Point mutations in a minibinder modelled against 4-oxalocrotonate tautomerase

The starting design, a 94-residue minibinder, had no reliably predicted position on its target, a 4-oxalocrotonate tautomerase from Myxococcaceae (possibly one domain of the protein). All structures and binding outcomes below were computed, and none was measured.

Target sequence: MPYVKVEVTKDGVTREQKAALVQGVTALLQQVLNKDPSLTFVTIDEVDTDNWGVGGELVSDLRRKKAAAPAPSPAPIIGPSVLADTTGELPALLDCIATYLDGLYFADVERLARVFHPRARYFSTAEGSLKELDMPTYFDVVRGRVPASASQQPRYDRLLSVDLAGPHTALVKLECALSPRHFTDYLSLVKEQGQWRIISKVFEVRQLPPT

Starting design: RFIVIRILLPGAPPDGGDPRLREVFTGPLRVTFSVAWPMTRAEFERARAGVDAVFERLIYLNESSPEMVRQLREAEARARAEVEAAWRETLAAQ

Folding the sequences together gives this model.
Amino acid sequence: MPYVKVEVTKDGVTREQKAALVQGVTALLQQVLNKDPSLTFVTIDEVDTDNWGVGGELVSDLRRKKAAAPAPSPAPIIGPSVLADTTGELPALLDCIATYLDGLYFADVERLARVFHPRARYFSTAEGSLKELDMPTYFDVVRGRVPASASQQPRYDRLLSVDLAGPHTALVKLECALSPRHFTDYLSLVKEQGQWRIISKVFEVRQLPPT
Amino acid sequence: RFIVIRILLPGAPPDGGDPRLREVFTGPLRVTFSVAWPMTRAEFERARAGVDAVFERLIYLNESSPEMVRQLREAEARARAEVEAAWRETLAAQ
């Protein structure tokens, strides 16, 4: 008869989480050791952080030290990506993204036209209601602006995540800036006829922080 | 708070054999590599070139952030070392 004791710090573990632990441990012992679940006993103890030591220090003391630490710098917004076959595809995808970011910085419609699918759509609600542009309309907007490069604006490009689902499909999250605006872009991309192209641009815009 | 990049080489299943999928960062940026073992010379050269191509581009795309560039260069060094170690182990097994 297996007996399992689970000890956790007193951190607001819910009844539902405890039920999940009991079920998960019981299932693990059945899967790995072929133990009868009806004969598996599980207890869960919540241990006060004054009663739990790590490396010679109480957890309550370690947490007080952590709480006194300076607030962390803004966390990098790089998230995990799900990989598929990335041999050869990831460099080509990243070249597409570089061309996109350069296209924005230089207001270069020729570069943008190489990396946007002709049927791509541009979306945002940052101005209160849905703004949806097709590519001809978006490219006219780009043609009408003064490029960020003309005033040598600092670049603020950051690639945040790449999710390459297969040889033809990707999601990209990135940041860039066209002063005074700061953008977070969600790009969906497809590979068609050997070329990676943006099929959807959904973005958030906000004012750049003062320097 | 990671970029997870998994490079899969021809002739190696994603989860089969001796999977060497590893975290190559210790910071907020995570790069994961999987290499075939044992490697042919052609597979080694492709893996090394693949690491170089990916990190060159990641550094370019993040060059406005010195902290990200520093972490990417550290990850690049570790990824190169992993590929080289897998090649040395291949040669030693012959």

Each mutation was made in the binder and compared with the parent sequence, meaning the best design up to that point. The parent sequence changed only where stated.

(1) For p.Arg1Met, predicted binding stayed about where it was. Replacing the charged N-terminal residue with methionine gave only glancing contact with target Thr9 and Asp11, apparently too little to anchor the binder.

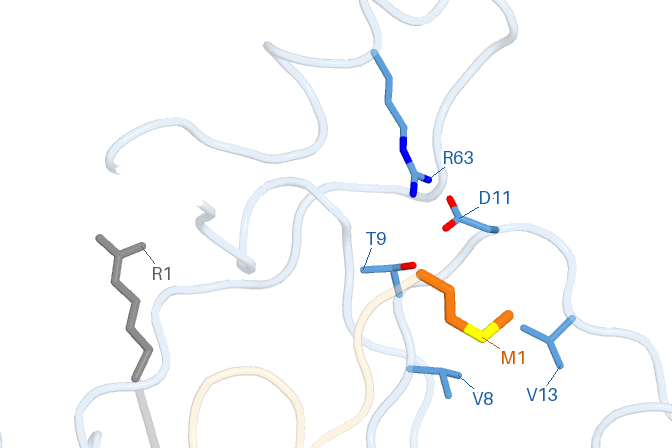
The p.Arg1Met site with target Thr9 and Asp11; close-ups show the old side chain in gray, the new one in orange and target residues in blue. Only one of the repeated predictions is pictured each time, with dashes for its possible hydrogen bonds; the text goes by what most predictions agree on, which may be fewer bonds.

(2) With p.Arg46Ala, computed affinity was roughly maintained. Alanine at this helix 2 position made no persistent target contact, suggesting that removing the long, basic side chain mattered little.

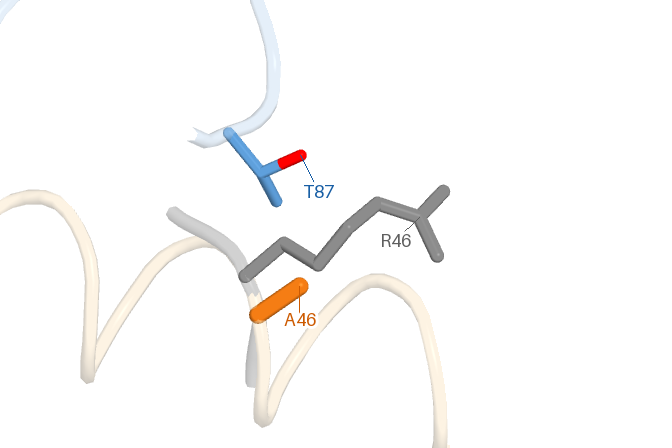
The p.Arg46Ala site with target Thr87.

(3) The modelled interface after p.Leu61Tyr was plausibly less stable. The binder lacked a reliable placement with either leucine or the larger aromatic residue in helix 2, so contacts could not explain the decline.

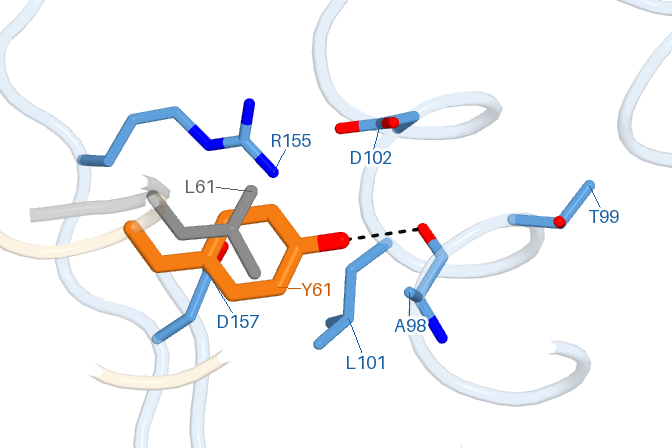
The p.Leu61Tyr site with target Ala98, Leu101 and Asp102.

(4) Following p.Val54Glu, the target was predicted to be bound less well than by the parent sequence. A small hydrophobic residue in helix 2 became acidic, but neither design docked convincingly, leaving the cause unresolved.

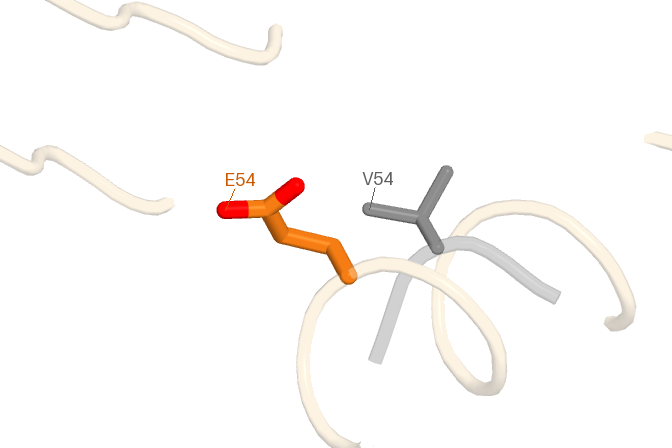
The p.Val54Glu site, with no target residue near enough to draw.

(5) The computed verdict on p.Gly50Glu was improved binding. The binder now took up a defined position, with Glu50 of helix 2 against target Pro91. Glutamate offers packing surface that glycine lacks and is more favorable in a helix, and either property may have helped. This variant became the parent sequence.

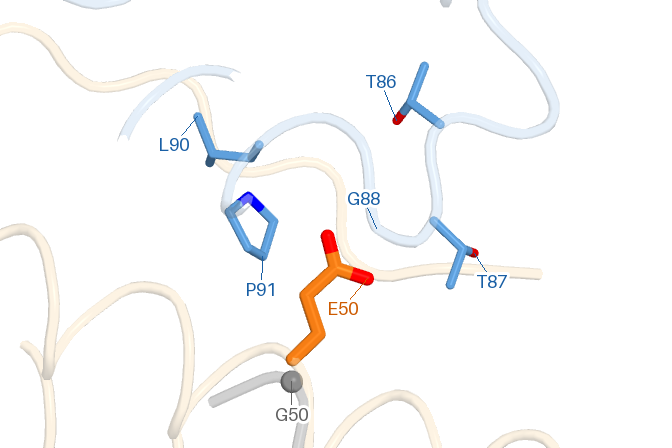
The p.Gly50Glu site with target Gly88, Leu90 and Pro91.

(6) The p.Arg57Met variant's predicted affinity appeared far lower than that of the parent sequence. In helix 2, Arg57 had lain against target Pro91, Leu94 and Asp95, forming a hydrogen bond to the Pro91 backbone and a salt bridge with Asp95. Methionine could supply neither polar interaction, which probably explained why docking became uncertain.

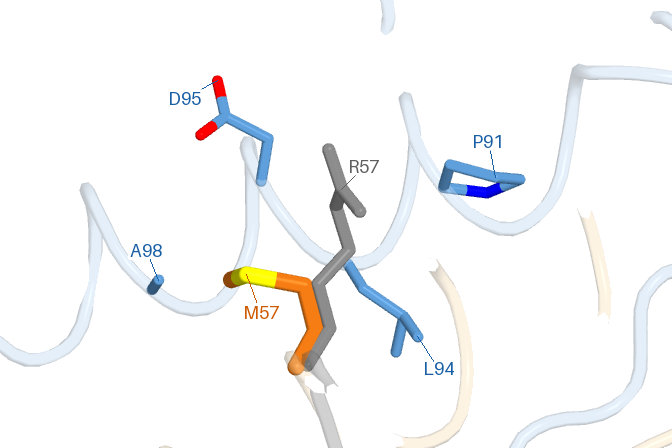
The p.Arg57Met site with target Pro91, Leu94 and Asp95.

(7) As for p.Leu61Glu, predicted binding became much worse. Leu61 had nestled against target Leu94, Ile97, Ala98 and Leu159, whereas the variant had no dependable placement. Burying a carboxylate on this hydrophobic patch was probably costly.

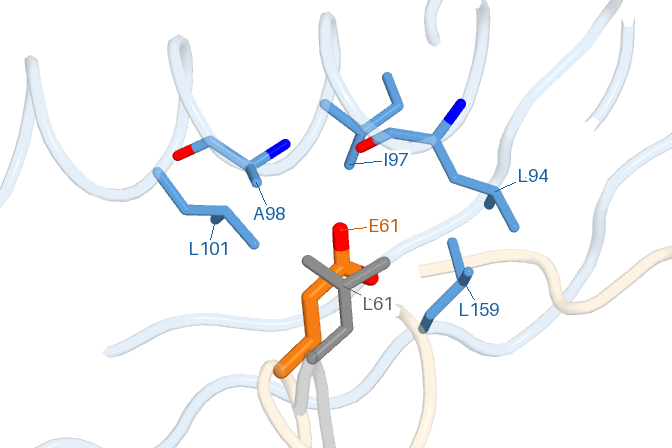
The p.Leu61Glu site with target Leu94, Ile97, Ala98 and Leu159.

(8) With p.Ala53Val, computed affinity worsened sharply. Ala53 in helix 2 had rested on target Pro91, and with valine the binding mode became unclear. The branched side chain may have crowded this contact or suited the helix less well.

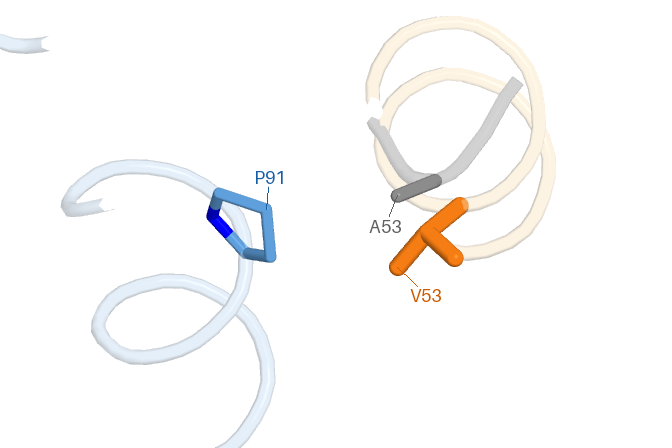
The p.Ala53Val site with target Pro91.

(9) The modelled interface after p.Arg57Phe was plausibly far less stable. The ring could not reproduce arginine's bonds to target Asp95 and the Pro91 backbone, and no reliable pose remained. As with methionine, hydrophobic bulk seemed an inadequate substitute.

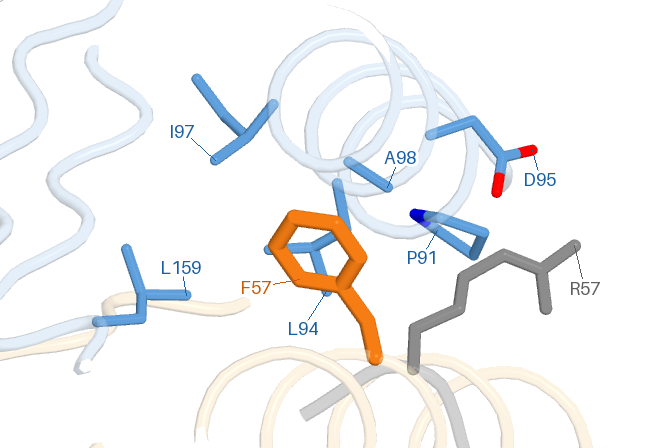
The p.Arg57Phe site with target Pro91, Leu94 and Asp95.

(10) Following p.Val54Phe, the target was expected to be bound much more weakly. Val54 had contacted target Leu90 and Pro91, but the variant could not be placed with confidence. The aromatic ring was perhaps too large for that space.

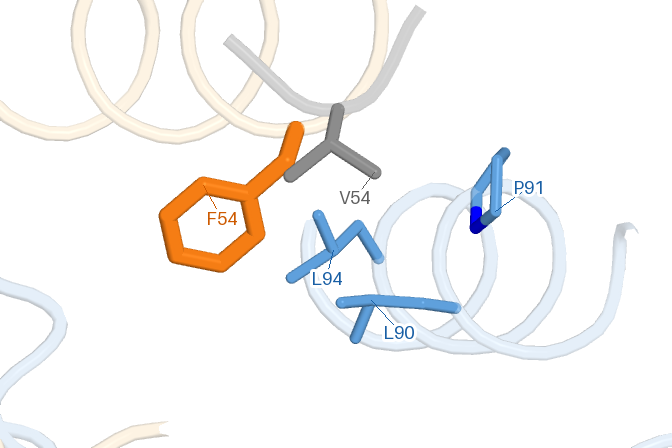
The p.Val54Phe site with target Leu90, Pro91 and Leu94.

(11) The computed verdict on p.Ser64Asp was greatly reduced binding. Ser64, in a binder loop, had hydrogen-bonded to the backbone of target Asp157. Aspartate removed the hydroxyl and introduced negative charge near an acidic residue, either of which might have caused the loss of a defined pose.

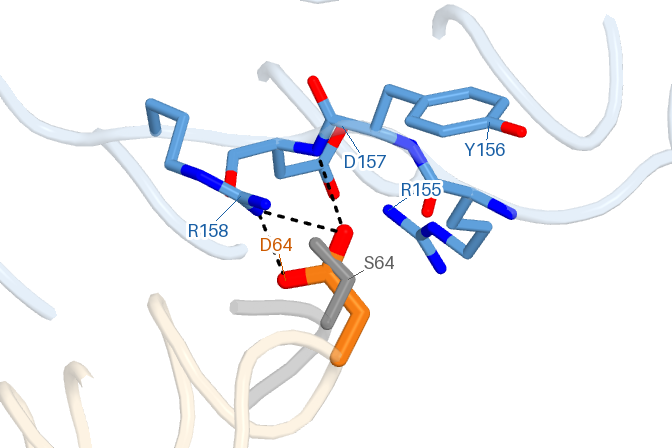
The p.Ser64Asp site with target Tyr156, Asp157 and Arg158.

(12) The p.Leu21Trp variant's predicted affinity seemed about the same as that of the parent sequence. Leu21 in helix 1 had contacted target Tyr156 and Leu208, whereas tryptophan found no consistent partner. The binder shifted, its Leu8 meeting target Leu83 while its Glu50 left target Pro91, so gains and losses may have balanced. The mutation was not retained.

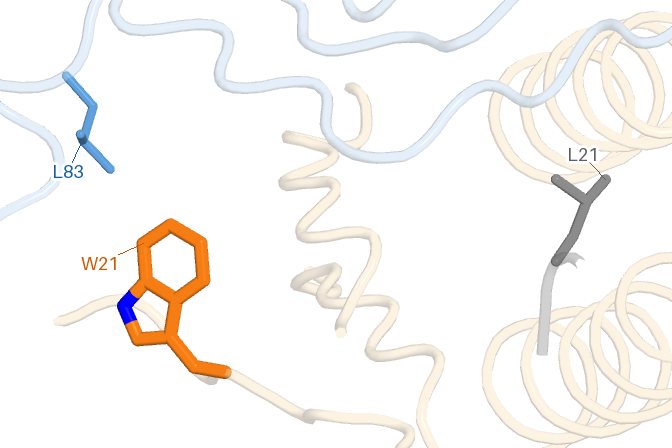
The p.Leu21Trp site with target Leu83.

(13) For p.Ser65Glu, predicted binding got worse. Ser65, in a binder loop, had made no lasting target contact, yet glutamate left the docking uncertain. The contacts did not explain this result.

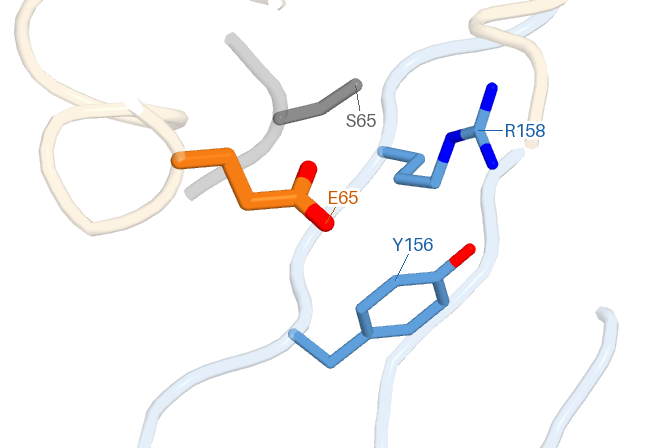
The p.Ser65Glu site with target Tyr156 and Arg158.

(14) With p.Val54Met, computed affinity fell steeply. Valine's fit against target Leu90 and Pro91 gave way to an ill-defined complex. Since glutamate and phenylalanine had also fared poorly, the position appeared to favor a side chain both compact and nonpolar.

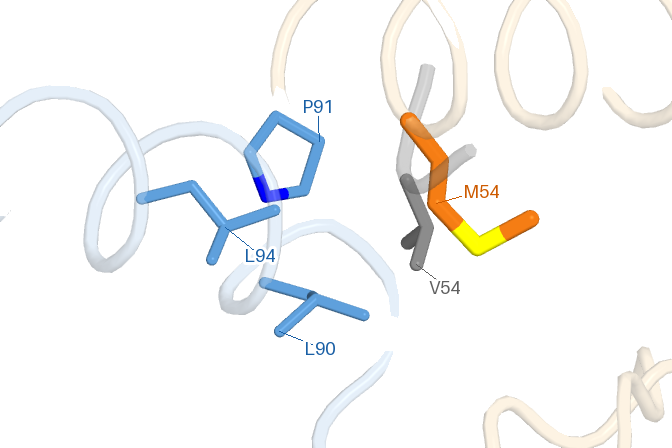
The p.Val54Met site with target Leu90, Pro91 and Leu94.

(15) The modelled interface after p.Leu61Phe was plausibly much less stable. Although phenylalanine preserved hydrophobicity, the binder no longer settled reliably on target Leu94, Ile97, Ala98 and Leu159. Alongside the tyrosine and glutamate variants, this suggested that leucine's shape mattered as well as its nonpolar character.

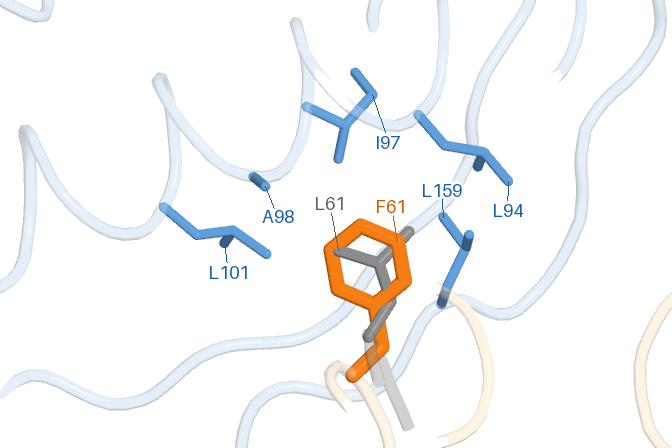
The p.Leu61Phe site with target Leu94, Ile97, Ala98 and Leu159.

(16) Following p.Met68Gln, the target was predicted to be bound far better than by the parent sequence. Met68 in helix 3 had only grazed target Leu159, whereas glutamine hydrogen-bonded to target Arg158. The pose shifted, bringing binder Pro14 against target Tyr156 and binder Leu21 against target Ala177, while binder Asp18 gained a backbone hydrogen bond with Tyr156. The amide, a good acceptor for arginine, may have secured this broader interface. The mutation was carried forward.

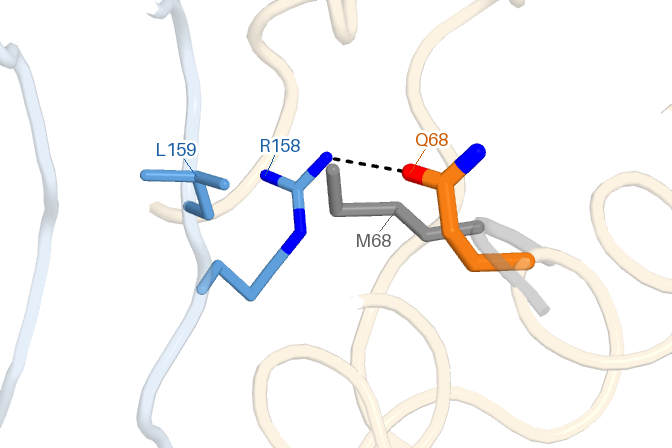
The p.Met68Gln site with target Arg158 and Leu159.

(17) The computed verdict on p.Val24Leu was improved binding. Val24 in helix 1 had rested against target His182. Leucine kept that contact, added a backbone hydrogen bond with His182 and reached target Arg206. These gains from a longer side chain apparently outweighed a lost backbone hydrogen bond between binder Phe25 and target Arg158. This variant became the parent sequence.

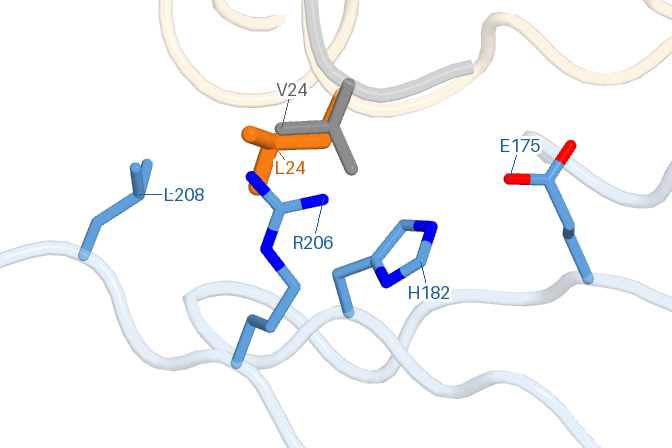
The p.Val24Leu site with target His182 and Arg206.

(18) The p.Arg20Ile variant's predicted affinity appeared far lower. Arg20 in helix 1 had lain against target Leu208 and hydrogen-bonded to the Pro209 backbone, whereas isoleucine merely packed against Pro209. Binder Leu21 also lost contact with target Ser179 and His182, and binder Leu24 lost its backbone hydrogen bond with His182. Arginine's reach and polar tip may therefore have helped seat the helix.

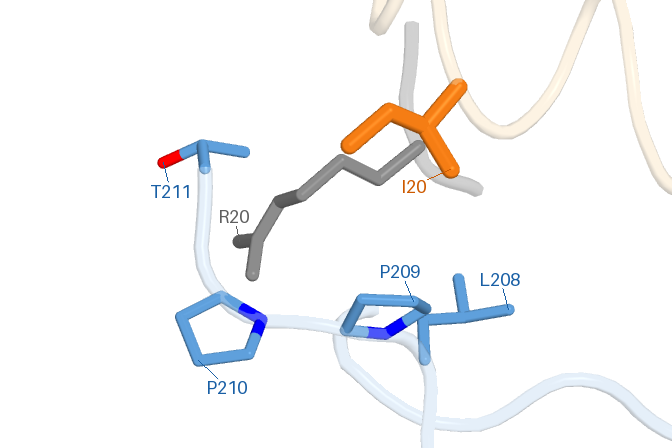
The p.Arg20Ile site with target Leu208 and Pro209.

The best design was variant 17, which combined p.Gly50Glu, p.Met68Gln and p.Val24Leu. Its interface was confidently modelled, and its predicted binding was far better than that of the starting design.

Final design: RFIVIRILLPGAPPDGGDPRLRELFTGPLRVTFSVAWPMTRAEFERARAEVDAVFERLIYLNESSPEQVRQLREAEARARAEVEAAWRETLAAQ

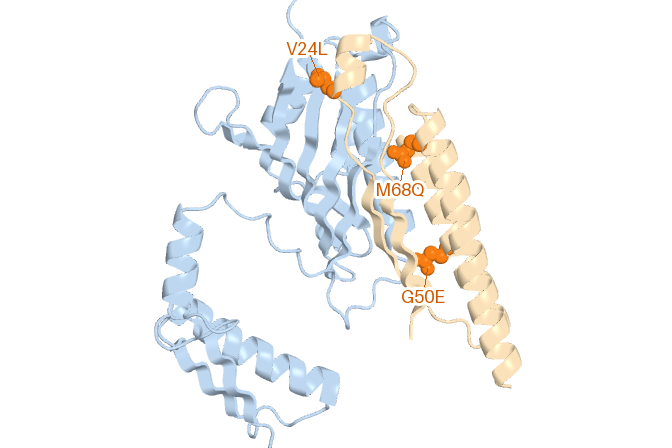
The final complex, with the target in pale blue, the binder in pale orange and side chains that differ from the start as orange spheres.

Overall, the predictions favored a binder that covered both the target's helical surface from Leu90 to Asp102 and the neighboring strands and loops. On the helical surface, they favored glutamate over glycine at binder position 50, where it met target Pro91 and, in the final design, hydrogen-bonded to the Gly88 backbone. They also favored small Ala53, compact nonpolar Val54, basic Arg57 opposite target Asp95, and aliphatic Leu61 on the hydrophobic patch.

On the strands and loops, the preferred binder residues were Arg20 for reaching the target backbone, Leu24 for packing against target His182 and Arg206, and neutral, polar Ser64 and Gln68 for hydrogen bonding. Binder Phe25 also packed broadly, and binder Arg30 paired backbone to backbone with target Leu160 and Val162, although neither position was varied. The predictions argued against extra bulk at binder positions 53, 54 and 61, acidic residues at 54, 61, 64 and 65, and hydrophobic replacements for Arg20 or Arg57.